A binder for a fatty acid-binding protein faces a problem of mixed chemistry: it has to cover greasy side chains without stranding the charges and backbone groups that lie among them. Our target is fatty acid-binding protein 1-like from Hyposmocoma kahamanoa, and the binder is a nanobody. Every structure described here, like every gain or loss, is computed rather than measured.

Target sequence: MAYFGKEFKLDRQENYDGFVNFVYDGVADEQYRQALIADKPTMKLIKSGDGYAWCCTKADKSTHEERFVPGVEYDEVIGGKNAKHTTTVDGNVFTKVTKFPEGNITIKKEFKDNELVITYTCTKWEGTAVRYFKA

Starting nanobody: QVQLQESGGGLVQPGGSLRLSCAASGSVSSIVIMGWYRQVPGKERELVATISTGGRTRFADSARGRFTISRGNAKNTVYLQMNNLKPEDTAVYYCWSLQNLFEGLQTWGQGTQVTVSS

Predicted structure:
């Protein structure tokens, strides 16, 4: 698989401000929202143990890693609520669904040639956001 | 890379008060919510209170009316004022922060013991 270990840099985005503003309404201040919307991360997918890890490097060079095993649900407590995360893999498409009691967030990552396309949707938000990353 | 350091725990009699402090360091501008959880041995961690950068607070039912949560001027310090403490408030209190909801990026402190006993 040609995309493992390859770095993809954010090239452009569509309606990501809409997604961020909807999800963080009443939670994050304007400064946080603008910083998140303006960030230009680099993304990389690696093999890690029995599964995979998404490696994200932010503009300030801080790094974050999210590990998963395809099809395996895992729990996380966020803000006093159980969140349930599952990533499914279908060919070059990696779809994460995070279930909260009040609704779901869906993040779909698709590798296309030298491009990584990330699509964001969530419960009760009628928009769709897309971020395009190039290798 | 957020680090959290709690202080202010200790032994107090029923009806007493304690003020817990949590100082965040590192990538503090990435924090969107800070707060406190607590854990009694043999039970899961439970929410006590949170405060977001937008100013929204949340409280567990057991804490509402007795506890208050606030942020310091620099926004990287959070305080939990606990009044009218009861034996059932005895627990390890953990500072907690959320950096990104989408990635589930959260950080926990090491915890501070609060013991309410006569």
């Amino acid at each position: 698989m040609a995309y493992f270990g390859k770095e993809f840099k954010l090239d452009r985005q569509e309606n990501y401000d809409g997604f961020v503003n909807f999800v963080y309404d009443g939670v994050a201040d304007e400064q946080y929202r603008q910083a998140l919307i303006a960030d230009k991360p680099t993304m990389k997918l690696i093999k890690s143990g029995d599964g995979y890890a998404w490696c994200c490097t932010k503009a300030d060079k801080s790094t974050h890693e999210e590990r998963f095993v395809p099809g395996v649900e895992y729990d996380e407590v966020i803000g006093g609520k159980n969140a349930k995360h599952t990533t499914t893999v279908d060919g070059n498409v990696f779809t994460k669904v995070t279930k909260f009691p009040e609704g779901n967030i869906t993040i779909k990552k698709e590798f296309k040639d030298n491009e990584l396309v990330i699509t964001y949707t969530c419960t009760k938000w009628e928009g769709t956001a897309v971020r395009y990353f190039k290798a | 890379q957020v680090q959290l350091q709690e202080s202010g725990g200790g032994l107090v009699q029923p009806g007493g008060s304690l003020r817990l402090s949590c100082a965040a360091s590192g990538s503090v501008s990435s924090i969107v919510i800070m707060g406190w959880y607590r854990q009694v041995p043999g039970k899961e961690r439970e929410l006590v209170a949170t405060i977001s950068t937008g100013g929204r607070t949340r409280f567990a039912d057991s804490a509402r009316g007795r506890f208050t949560i606030s942020r310091g001027n620099a926004k990287n310090t959070v305080y939990l004022q606990m009044n009218n403490l009861k034996p059932e408030d005895t627990a390890v209190y953990y500072c907690w922060s959320l950096q990104n909801l989408f990635e589930g990026l959260q950080t926990w402190g090491q915890g501070t013991q609060v013991t309410v006993s006569s």

Numbering runs sequentially along each chain, without an antibody scheme. At the start, the binder's CDR3 lays L101 against target Y24 and F100, and F102 against the target helix bearing F19, V23 and Y24. Binder W96 and L98 meet target I78, while CDR2 hydrogen-bonds to the target backbone at V27 and D29. Each trial modifies the baseline, the best design so far.

Trial 1 combines G54→D and R56→E in CDR2 with F102→L in CDR3, and is predicted to bind far worse. No reliable pose emerges. Leucine may cover the target helix less well than phenylalanine, but the new acids beside the target's V27 loop could also be responsible.

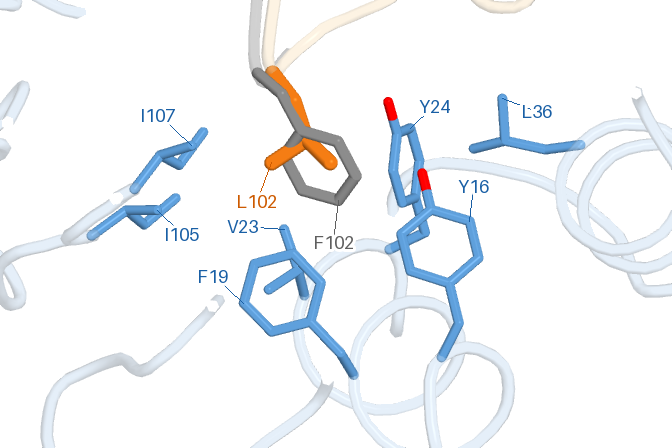
F102→L near target F19, V23 and Y24, with the old side chain gray, the new one orange and target residues blue. In every panel, a dashed line is a polar contact in that particular model; the discussion ignores those that don't recur across predictions.

Trial 2 makes R58→D in CDR2 and L105→G in CDR3, and the modelled interaction gets much stronger. Binder R58 sits near target K81, so replacing it plausibly relieves repulsion. G105 gives up most of leucine's contact with target H64, while binder N100 gains a hydrogen bond to target Y24 and F102 reaches target I107. Their contributions cannot be separated, and both mutations enter the baseline.

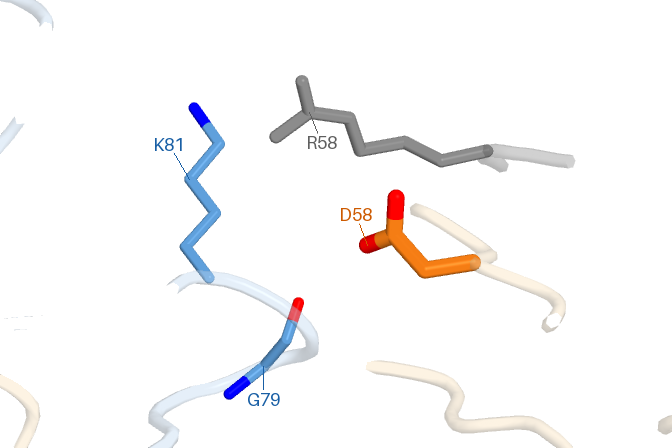
R58→D beside target G79 and K81.

Trial 3, L98→F in CDR3, underperforms in silico. The ring keeps leucine's contact with target I78 and adds target E76. More contact need not help: pressing a nonpolar ring against a carboxylate may cost that charge some of its water.

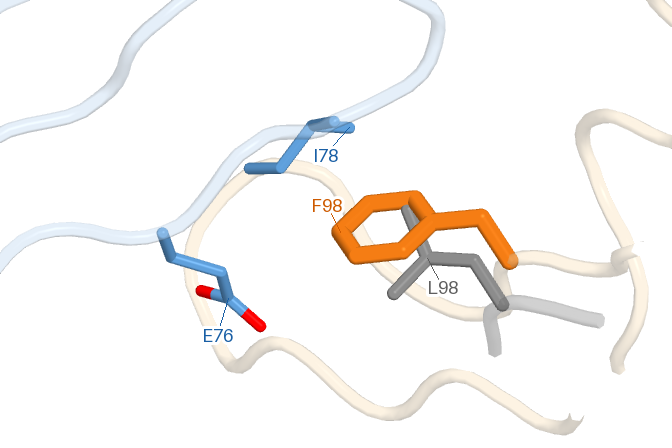
L98→F beside target E76 and I78.

Trial 4 pairs V32→F in CDR1 with E103→T in CDR3 and is a poorer predicted binder. F32 adds target V27 to valine's contacts, but binder S52 and T53 lose their packing against target V27 and D29, which suggests crowding. T103 also lacks the backbone hydrogen bond that E103 makes to target H64.

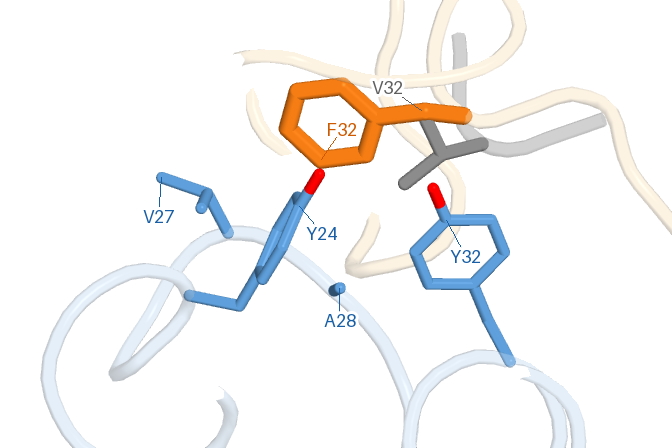
V32→F among target Y24, V27, A28 and Y32.

Trial 5, L98→D, comes out far behind in the prediction. Aspartate trades packing against target I78 for a hydrogen bond to the backbone of target G79, and binder F102 loses a backbone hydrogen bond to target K96. The new bond probably cannot repay the cost of putting a charge at a hydrophobic contact.

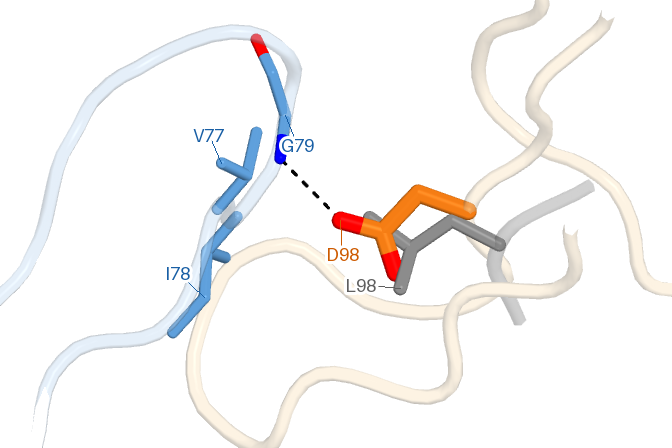
L98→D beside target V77, I78 and G79.

Trial 6 brings together V32→I, L101→G and Q106→T, and is predicted to bind much worse. The variant cannot be placed with confidence. In the baseline, binder L101 rests against target V23 and Y24; glycine removes that side chain and may loosen CDR3, though the other mutations could contribute.

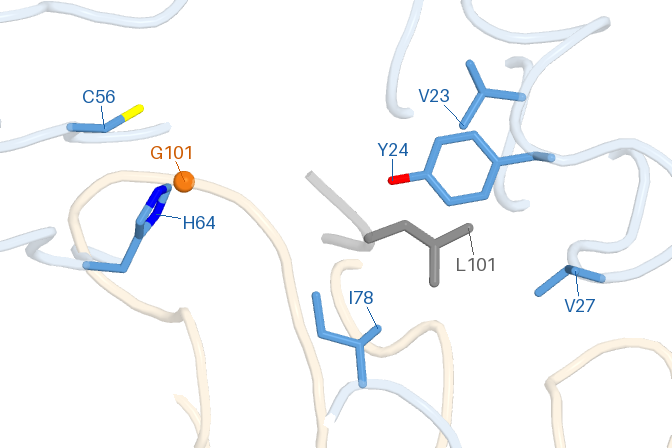
L101→G, laid onto the earlier design's pose, near target V23, Y24 and I78.

Trial 7, Q99→M in CDR3, outperforms the baseline in silico and is carried forward. Both residues hydrogen-bond to target Y32 through their backbone. Elsewhere, binder Y37 gains a hydrogen bond to the backbone of target V77, and binder E103 loses its bond to target H64. These contacts do not clearly explain the gain.

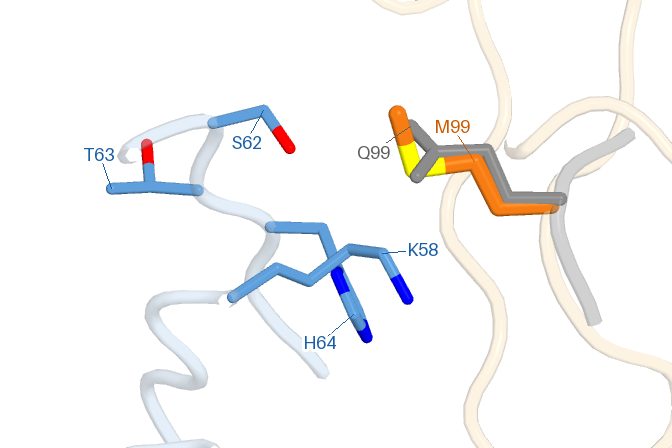
Q99→M near target K58, S62, T63 and H64.

Trial 8 introduces S27→G in CDR1 with G104→D and G105→K in CDR3, and the modelled interaction gets far weaker. Position 27 still only grazes the target, and K105 now lies against target H64. Binder D104, however, lands near target E76, making repulsion a likely cost. Losing the glycines may also strain the loop.

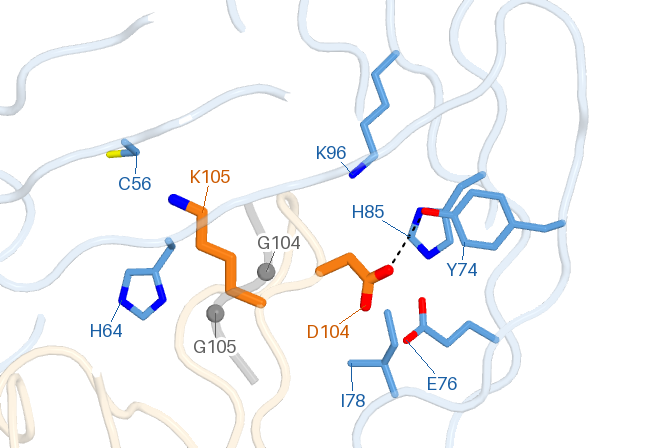
G104→D and G105→K near target H64, E76 and K96.

Trial 9, with T50→M in CDR2 plus L101→F and F102→A, is a much poorer predicted binder, and its pose is uncertain. Baseline F102 nestles among target F19, V23, Y24, I105, I107 and Y120. Alanine's methyl group is unlikely to fill that space, and a ring at 101 does not appear to compensate.

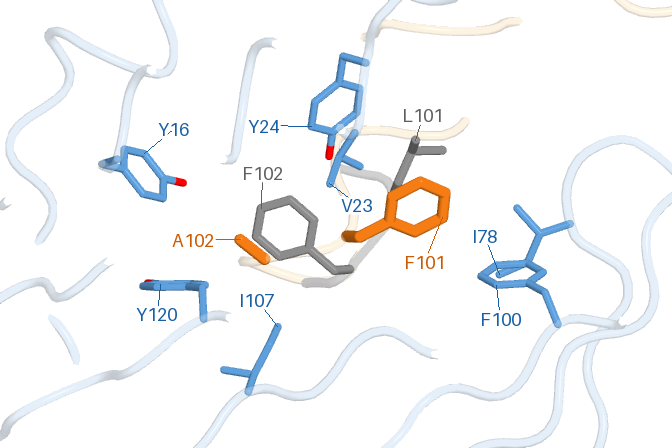
F102→A and L101→F among target V23, Y24, I107 and Y120.

Trial 10 makes L98→Q and N100→D, and underperforms by a wide margin in silico. D100 keeps the hydrogen bond to target Y24 and adds a salt bridge to target K58, whereas Q98 only brushes target I78. The lost hydrophobic packing may outweigh the polar gains, consistent with trial 5.

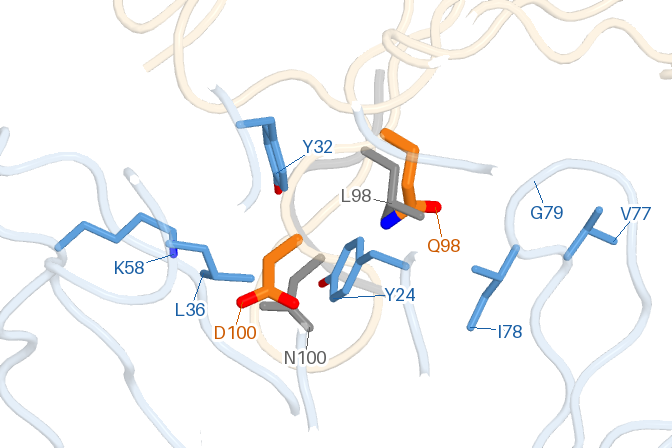
N100→D and L98→Q near target Y24, K58 and I78.

Trial 11 combines S27→G, L98→A and L101→Y, and comes out far behind in the prediction. With no dependable pose, we can only infer why. Alanine may fall short of target I78, and tyrosine brings bulk and a hydroxyl to the place where leucine meets target Y24.

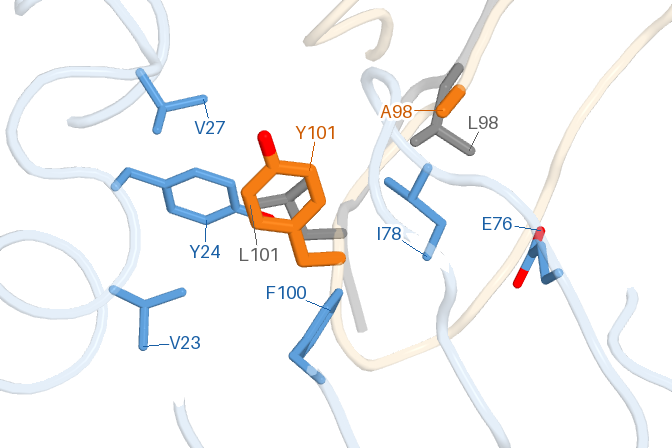
L101→Y and L98→A near target V23, Y24 and I78.

Trial 12, carrying D58→E, F102→I and G105→S, is predicted to bind far worse. I102 retains target F19, Y24 and I107 but loses V23, I105, Y120 and the backbone bond to K96. Binder E58 loosens its contact with target G79 and G80, while S105 meets target H64. Hydrophobicity alone may be insufficient at 102, where a broad ring reaches further.

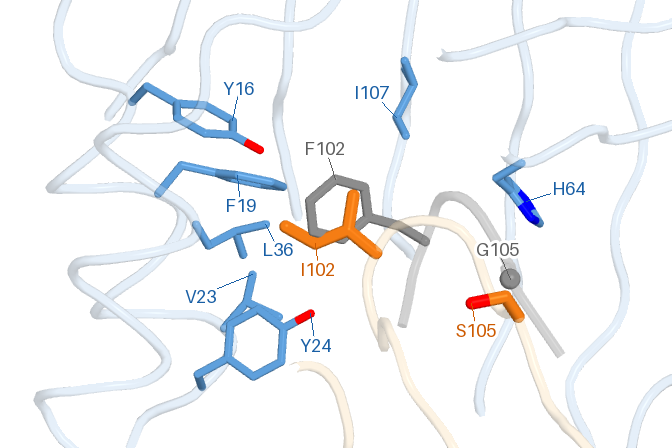
F102→I and G105→S near target F19, Y24, H64 and I107.

Trial 13 makes S52→T and G54→A in CDR2 along with G105→P, and the modelled interaction gets weaker. The hydrogen bonds to target V27 survive, A54 adds packing against target V27 and A28, and P105 meets target H64. Yet binder S30, Y37 and D58 all lose interactions, so the added bulk may shift how the nanobody sits.

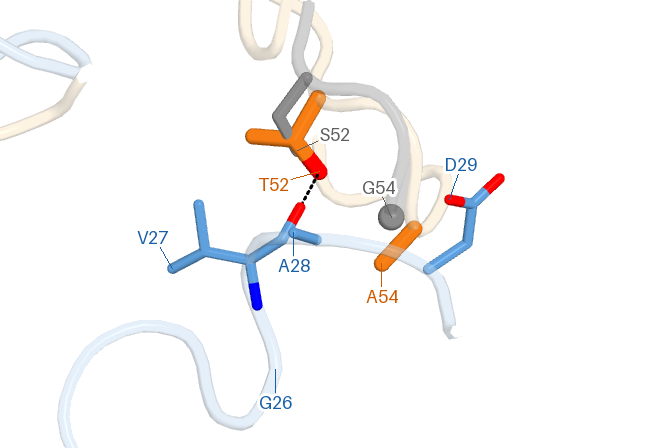
G54→A and S52→T along target G26, V27, A28 and D29.

Trial 14 joins I33→F in CDR1 with L98→N and E103→W, giving a far poorer predicted binder. F33 covers target V27, I78 and G79, and W103 reaches target M43, C56, H64 and E66. N98 stays against target I78 but puts a polar amide there. That mismatch, or the contacts lost by binder Q1, S30 and V32, may outweigh the new packing.

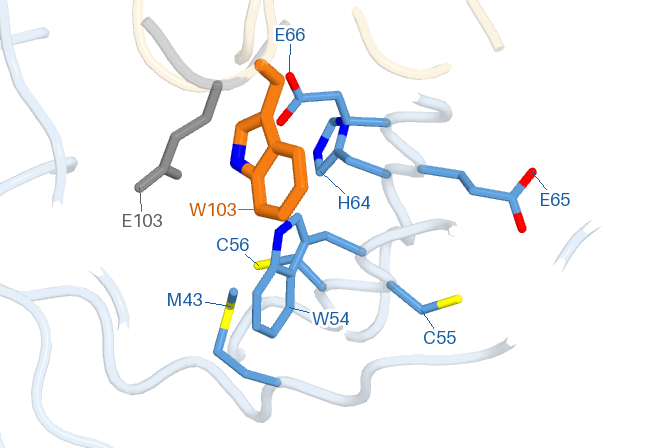
E103→W among target M43, C56, H64 and E66.

Trial 15 combines S29→I in CDR1 with L98→I and L101→I, and comes out ahead in the prediction. Where serine only grazes target Y32, I29 rests against target Q31. I98 keeps target I78, and I101 holds target Y24 while adding V23 and I78, although binder F102 loses target Y120. Reshaping side chains while keeping them aliphatic plausibly improves the fit, but no single mutation can take the credit. All three are kept.

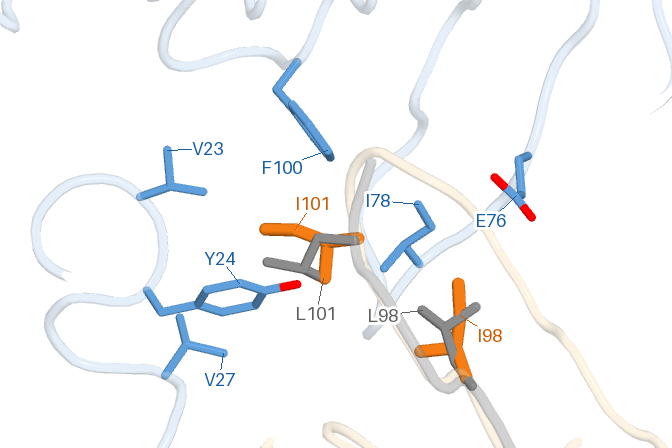
L101→I and L98→I near target V23, Y24 and I78.

The best design overall thus carries S29→I, R58→D, L98→I, Q99→M, L101→I and L105→G. It is predicted to bind far better than the start, with a confidently modelled interface.

Final sequence: QVQLQESGGGLVQPGGSLRLSCAASGSVISIVIMGWYRQVPGKERELVATISTGGRTDFADSARGRFTISRGNAKNTVYLQMNNLKPEDTAVYYCWSIMNIFEGGQTWGQGTQVTVSS

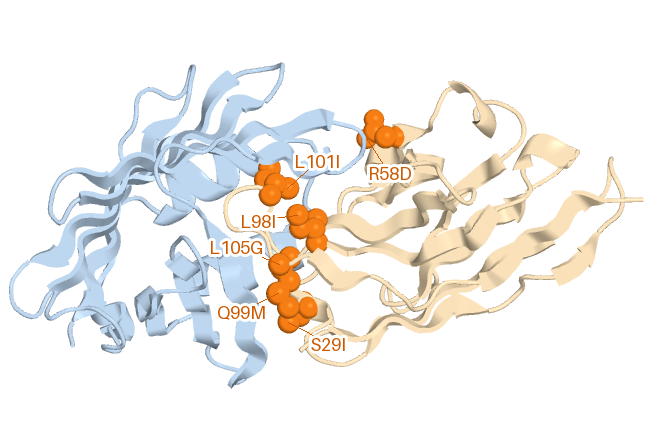
The final complex, with the target pale blue, the binder pale orange and side chains that differ from the start as orange spheres.

What does this target want? The predictions favor a hydrophobic CDR3 core: phenylalanine at binder 102 against target F19, V23, Y24, I105 and I107, and medium aliphatic side chains at 98 and 101 against target I78 and the helix. The evidence is cleanest at 98, where a ring and an acid each lose on their own; 101 and 102 are only tested alongside other mutations. Methionine is favored over glutamine at 99, as is the pairing of aspartate at 58 with glycine at 105.

Around that core, the favored designs keep valine at binder 32, the hydrogen bond from binder N100 to target Y24, small CDR2 residues bonded to the target backbone at V27 and D29, and the salt bridge from binder K75 to target D29. The predictions argue against polar residues at 98 and, more tentatively, against shrinking 101 or 102, placing like charges near target E76 or K81, and adding bulk that gains local contacts at the expense of others.